Researcher: The target is a gamma-glutamylcyclotransferase family protein from Nitrospirota, possibly one domain of it: MHNLFIHGTLRRGCSNNNLLSGADFIGSAETAEDYALFMVDKKPLITKRPVSKIKGDVYSITEEMMTMVDRLKGNPRINKREVVSVKLEDGKTIEAWLYFHIHPLRNSVLIESGDYTEKKA

The starting binder is a nanobody: QVQLQESGGGLVQAGGSLRLSCAASGSDESFILMGWYRQAPGKQRELVAVIMGNLPIYADSVKGRFTISRDNAKNTVYLQMDSLRPEDTAVYYCNAMPAFNEDDFYWGQGTQVTVSS

Backbone model:
Amino acid sequence: MHNLFIHGTLRRGCSNNNLLSGADFIGSAETAEDYALFMVDKKPLITKRPVSKIKGDVYSITEEMMTMVDRLKGNPRINKREVVSVKLEDGKTIEAWLYFHIHPLRNSVLIESGDYTEKKA
Amino acid sequence: QVQLQESGGGLVQAGGSLRLSCAASGSDESFILMGWYRQAPGKQRELVAVIMGNLPIYADSVKGRFTISRDNAKNTVYLQMDSLRPEDTAVYYCNAMPAFNEDDFYWGQGTQVTVSS
């Protein structure tokens, strides 16, 4: 079992959340450290540039689901996952995997809030 | 517009076999992932098996009993289900994710599999 921090289209209420059906939802969280959330061609991406806490959800997922997400994210050649600290809504800090984009960005839009939402202005 | 159509569900006795098929139509899109999830009454939908290129990925509960395969020329994914158990009873949903549009994840309408003891 692995804790995975979800910040983009896999979050609850977002288009791809059903890919995580059957995983244990741990809670809503934000990263303990500051990172940068960008949009590139409708894709939410995280880099290590310190801009804001990143909002997301934490799921406990199986090795099989981790293999699936690794392939979807292109780990390690496109994104590289690393363990980070995230703070749950109850104040508890846990470790979770986060995928970091490792290549230069073209036509990126910074989301200064660190909160990806598909349908909000 | 992509449509996924499942077939092959039904009623079978424990220890029996079924083969599910799911064909994608309405587009010539390539899919990076095709697969199967299932939902039993009162439970959340859960992963059964997916195939990404030539890499099959199975839930632990079905390893050794189920085999996923795909025919890329037909945009069709198959699930061979052997040694079926009553706990495999569920609606089985086909899914597919396009290679070039990460915003879309398609689901079929589901096919019922019922395993009697």

Where is the site?

Modeller: It spans target loops around Thr9 and Leu19, the stretch from Asp41 to Pro44, and helical residues from Glu64 to Lys73. All structures and binding effects here are computed, not measured. Numbering is sequential along each chain, with no antibody scheme.

Researcher: What do the binder replacements Ile57Tyr, Tyr58Phe, Asn95Tyr and Phe105Leu do together?

Modeller: Computed binding goes down. Neither the start nor this CDR2 and CDR3 variant can be placed reliably on the target, so contacts offer no explanation. The start remains the running best.

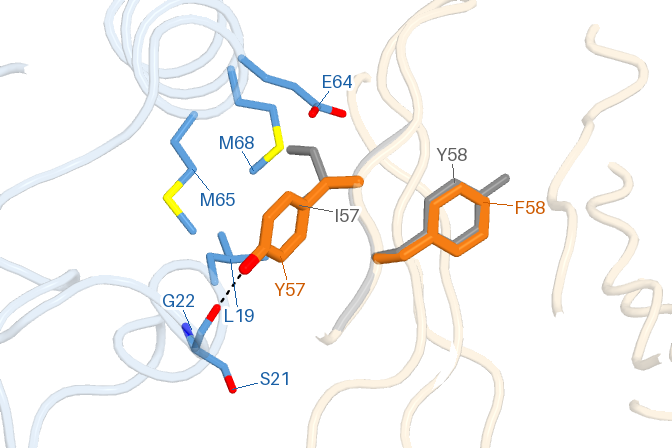
Ile57Tyr and Tyr58Phe near target Glu64 and Met68, with the old binder overlaid on the new pose, old side chains gray, new ones orange and target residues blue. Each close-up shows one of several predicted models, with close polar atoms joined by dashes; a bond that most other predictions lack is treated as absent in the text.

Researcher: And Phe105Tyr alone?

Modeller: It is predicted to be damaging. The CDR3 ring gains only a hydroxyl, which suggests that extra polarity or length is unwelcome, though its surroundings are uncertain.

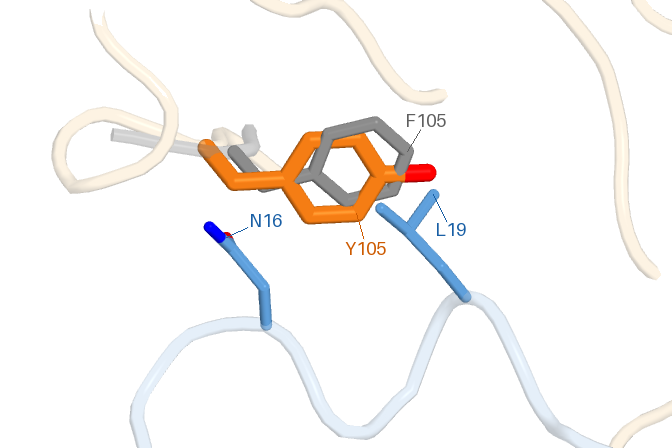
Phe105Tyr with target Asn16 and Leu19.

Researcher: What about Leu55Gln with Asp103Asn?

Modeller: The pair is predicted to be tolerated, but brings no gain and is not kept. CDR2 becomes more polar and CDR3 loses a charge, still without a dependable pose.

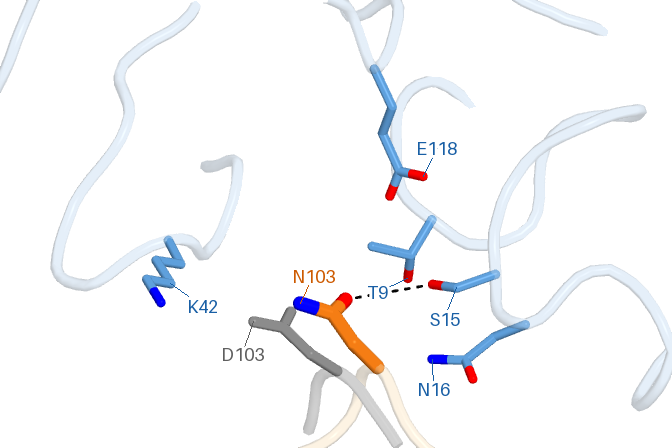
Asp103Asn with target Thr9, Ser15 and Lys42.

Researcher: Leu55Val with Asn95Asp?

Modeller: Computed binding falls below that of the start. One replacement shortens a CDR2 side chain and the other puts a charge at the base of CDR3; either could be responsible.

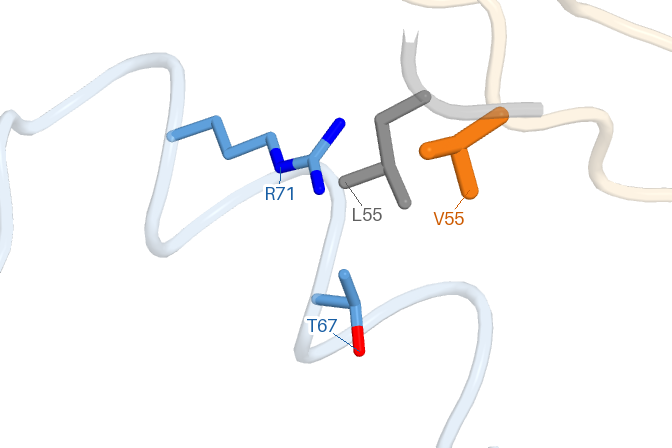
Leu55Val with target Thr67 and Arg71.

Researcher: Leu55Trp and Asn95Gln, at the same positions?

Modeller: Enlarging both is also predicted to be damaging. All three variants altering binder Asn95 fare worse, but none changes it alone.

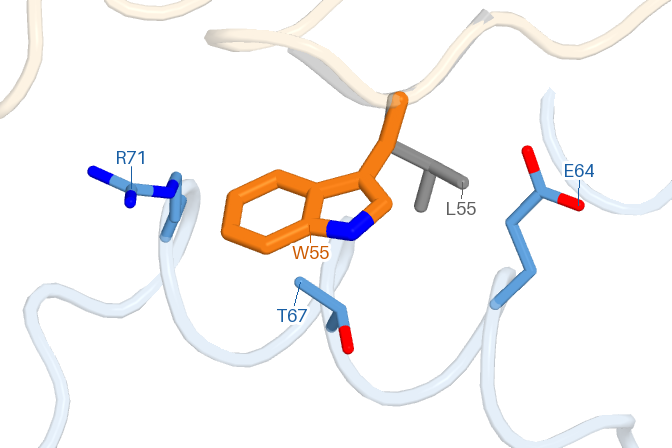
Leu55Trp near target Glu64, Thr67 and Arg71, with the old binder overlaid on the new pose.

Researcher: How do Tyr58His and Met97Ala fare?

Modeller: Computed binding goes down. Alanine strips most of a hydrophobic side chain from CDR3, a possible cost that cannot be separated from the histidine in CDR2.

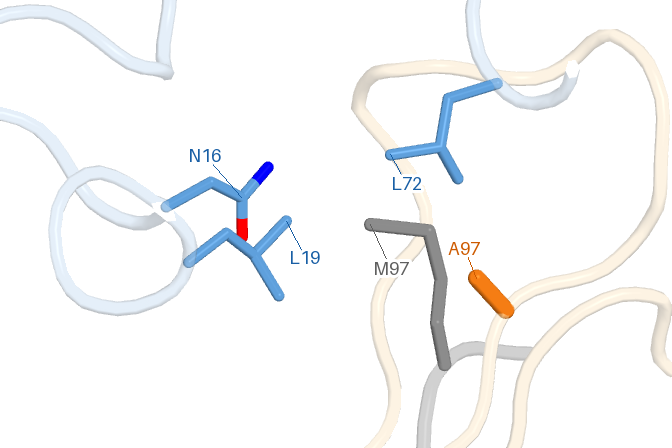
Met97Ala with target Asn16, Leu19 and Leu72.

Researcher: Met52Thr together with Phe105Tyr?

Modeller: This variant is predicted to be damaging. A small polar residue in CDR2 fails to rescue the tyrosine.

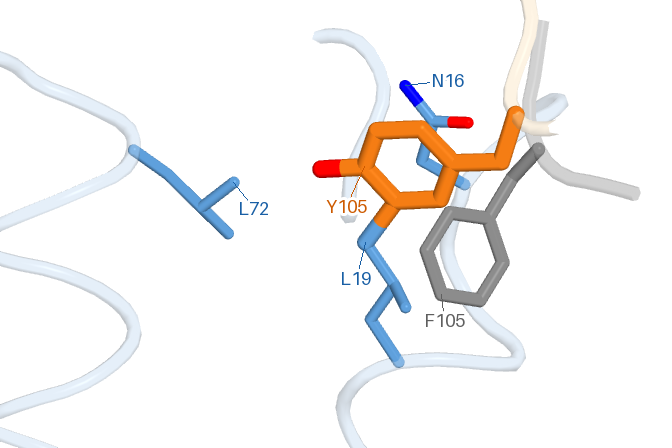
Phe105Tyr with target Asn16, Leu19 and Leu72.

Researcher: What of Leu33Asn, Leu55Ala, Tyr58Phe and Asp103Asn?

Modeller: Computed binding drops, so the start is still the running best. Losing leucines from CDR1 and CDR2 may remove useful nonpolar surface, but there is no trustworthy pose to confirm it.

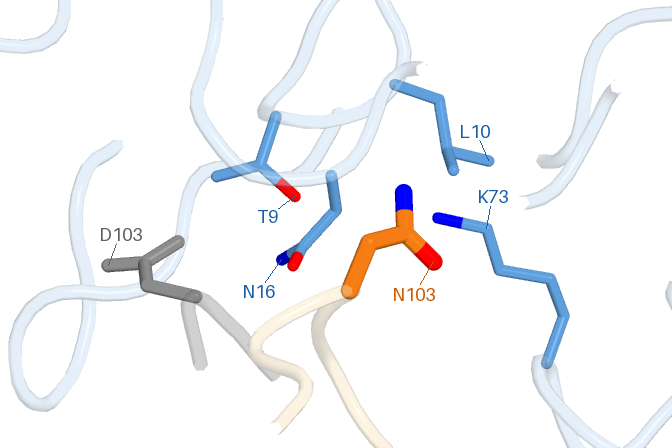
Asp103Asn near target Thr9 and Lys73, with the old binder overlaid on the new pose.

Researcher: Ile32Lys with Met52Val?

Modeller: The pair is predicted to be advantageous and becomes the running best. The old residues had no reliable contacts, but a credible pose now emerges. Binder Val52 in CDR2 rests against target Arg71 and Leu72, and its backbone hydrogen-bonds to that arginine. Compact valine may fit the helix better than long, flexible methionine. Binder Lys32 in CDR1 lies near target Lys43, a potential repulsion. Neither replacement can take sole credit.

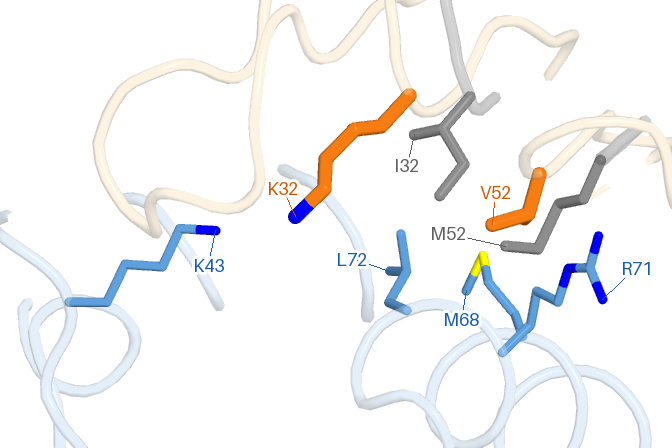
Met52Val and Ile32Lys with target Lys43, Met68, Arg71 and Leu72.

Researcher: On that background, what does Asp103Glu do?

Modeller: Computed binding holds level, and the replacement is not kept. The aspartate lies against target Thr9, whereas the longer glutamate reaches target Lys42 and hydrogen-bonds through its backbone to target Ser15. It looks like an even trade.

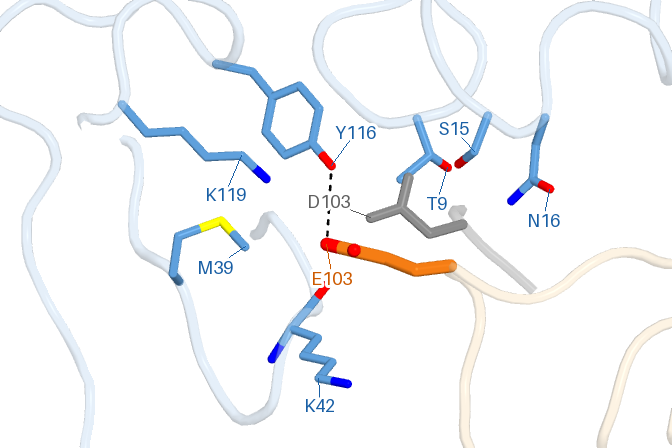
Asp103Glu near target Thr9, Ser15 and Lys42, with the old binder overlaid on the new pose.

Researcher: Val52Asn, Asn54Ile, Ile57Leu and Asp103Tyr?

Modeller: Computed binding goes down sharply, and the pose becomes unreliable. In the running best, binder Val52 and Ile57 cover the helix, the latter touching target Glu64, Thr67 and Met68. Binder Asn54 only grazes target Arg71, and Asp103 meets target Thr9. Making position 52 polar and reshaping 57 may spoil the helix packing, although the bulky tyrosine could also contribute.

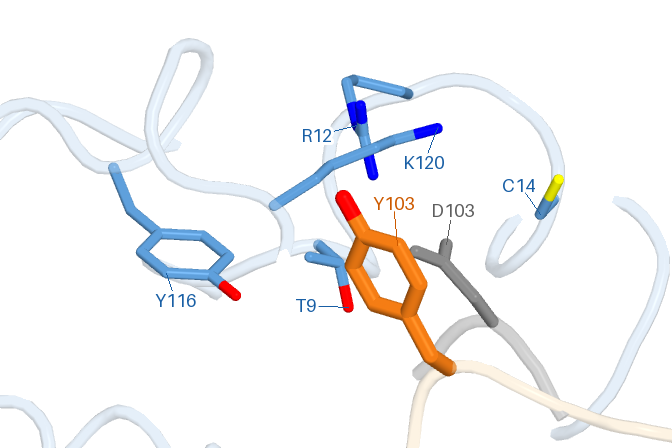
Asp103Tyr near target Thr9, Arg12 and Tyr116, with the variant overlaid on the earlier pose.

Researcher: Ser30Thr, Phe100Ser, Glu102Ile and Asp103Glu?

Modeller: Together they are predicted to be advantageous, and all four carry forward. Binder position 30 has no persistent contact either way, and 100 brushes target Lys43 before and after. Position 102 shifts its light touch from target Thr9 to Leu72, while 103 stays against Thr9 and adds a hydrogen bond to it.

In the binder framework, Arg45 gains a backbone-to-backbone hydrogen bond with target Gly22, and Leu47 meets target Glu64. Since Asp103Glu alone is neutral, the gain seems to need at least one of its companions.

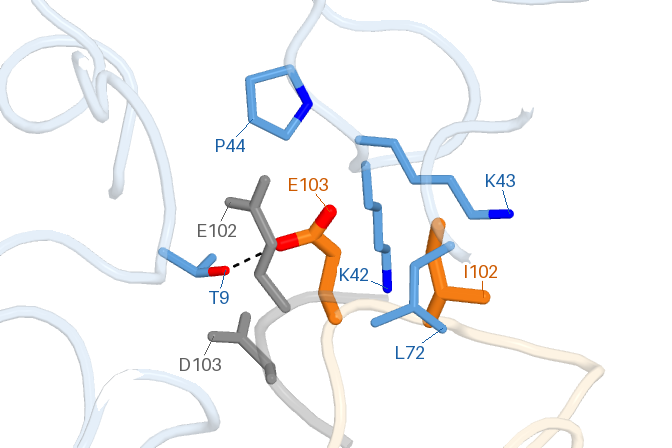
Asp103Glu and Glu102Ile near target Thr9, Lys43 and Leu72, with the old binder overlaid on the new pose.

Researcher: What happens with Val50Tyr and Phe105Tyr?

Modeller: They are predicted to be severely damaging. Beforehand, binder Val50 sits against target Met68 and binder Phe105 against target Leu19; afterwards, no convincing pose remains. Tyrosines may be too large or polar for these hydrophobic contacts, consistent with the earlier Phe105Tyr variants.

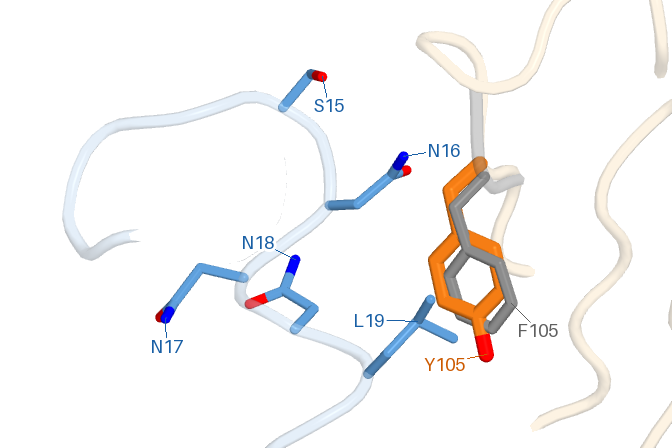
Phe105Tyr with the target loop from Ser15 to Leu19.

Researcher: And Met97Val?

Modeller: Computed binding goes up, making this the running best. Both side chains touch target Leu19 and Leu72, so the shorter, branched valine may let the binder settle more closely. Elsewhere, binder Arg45, Val52 and Asn101 gain contacts with target Asn17, Met68 and Lys43 respectively, while binder Leu47 leaves target Glu64. Smaller need not mean better, since alanine here belongs to an earlier losing pair.

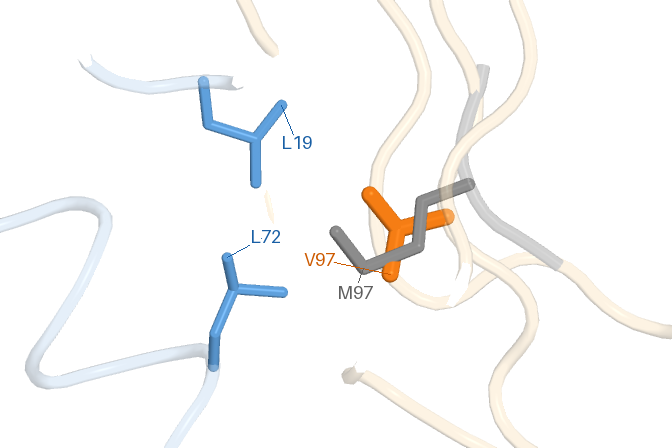
Met97Val with target Leu19 and Leu72.

Researcher: Asp104Val?

Modeller: It is predicted to be tolerated, leaving the running best unchanged. Neither residue at this CDR3 position engages the target consistently, which may explain why losing the charge matters little.

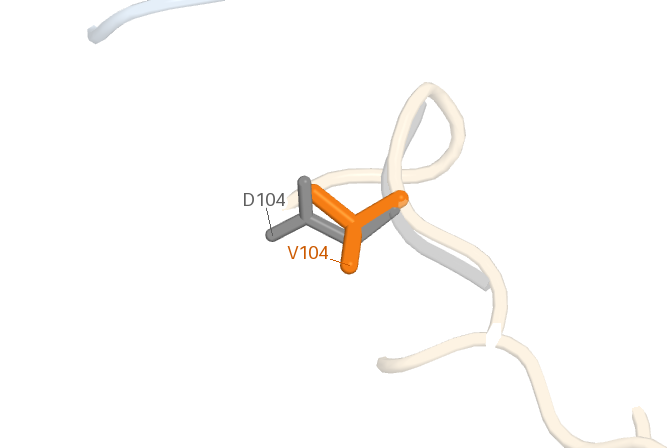
Asp104Val, with no target residue near enough to draw.

Researcher: What about Lys32Tyr, Val50Ile, Val52Ile and Tyr58Phe?

Modeller: Computed binding falls steeply, and the variant cannot be placed with confidence. In the running best, binder Lys32 now hydrogen-bonds to the backbone of target Arg71 and leans on target Leu72. Both valines touch target Met68, and binder Tyr58 just skims target Glu64. The isoleucines may crowd the helix and tyrosine may forfeit the lysine's bond, but these effects cannot be separated.

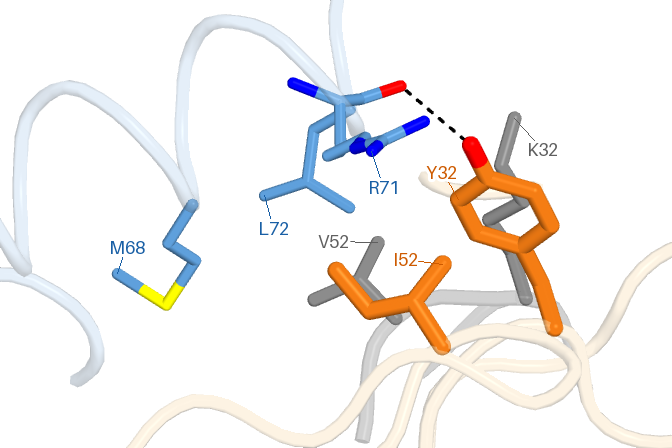
Val52Ile and Lys32Tyr with target Met68, Arg71 and Leu72.

Researcher: Which design is best overall?

Modeller: The one carrying Ser30Thr, Ile32Lys, Met52Val, Met97Val, Phe100Ser, Glu102Ile and Asp103Glu: QVQLQESGGGLVQAGGSLRLSCAASGSDETFKLMGWYRQAPGKQRELVAVIVGNLPIYADSVKGRFTISRDNAKNTVYLQMDSLRPEDTAVYYCNAVPASNIEDFYWGQGTQVTVSS

Its predicted binding is far better than the start's, though the modelled interface is only moderately confident.

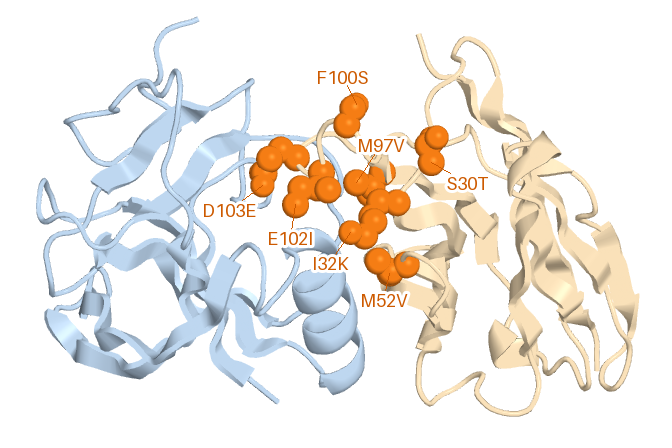
The final complex, with the target pale blue, the binder pale orange and side chains that differ from the start as orange spheres.

Researcher: So what does this target want from a binder?

Modeller: The predictions favor aliphatic side chains against target Leu19, Met68 and Leu72: compact valines at binder positions 50, 52 and 97, supported by Leu33 and Ile57. Only Met97Val shows its benefit in isolation. Binder aromatics cover the target loops, with Tyr37 on target Leu19, Trp107 on target Asn17 and Asn18, and Phe105 now on target Leu10, Ser15 and Asn18.

Polar contacts complete the modelled interface. Binder Lys32 and Arg45 bond to the target backbone, binder Glu103 bonds to target Thr9 and forms a salt bridge with target Lys73, and binder Lys63 pairs with target Glu64.

The predictions disfavor tyrosine at binder position 105. Less certainly, because the evidence comes from combined replacements, they argue against altering Asn95, making position 52 polar, or adding bulk at 50 and 52 where they meet the target helix.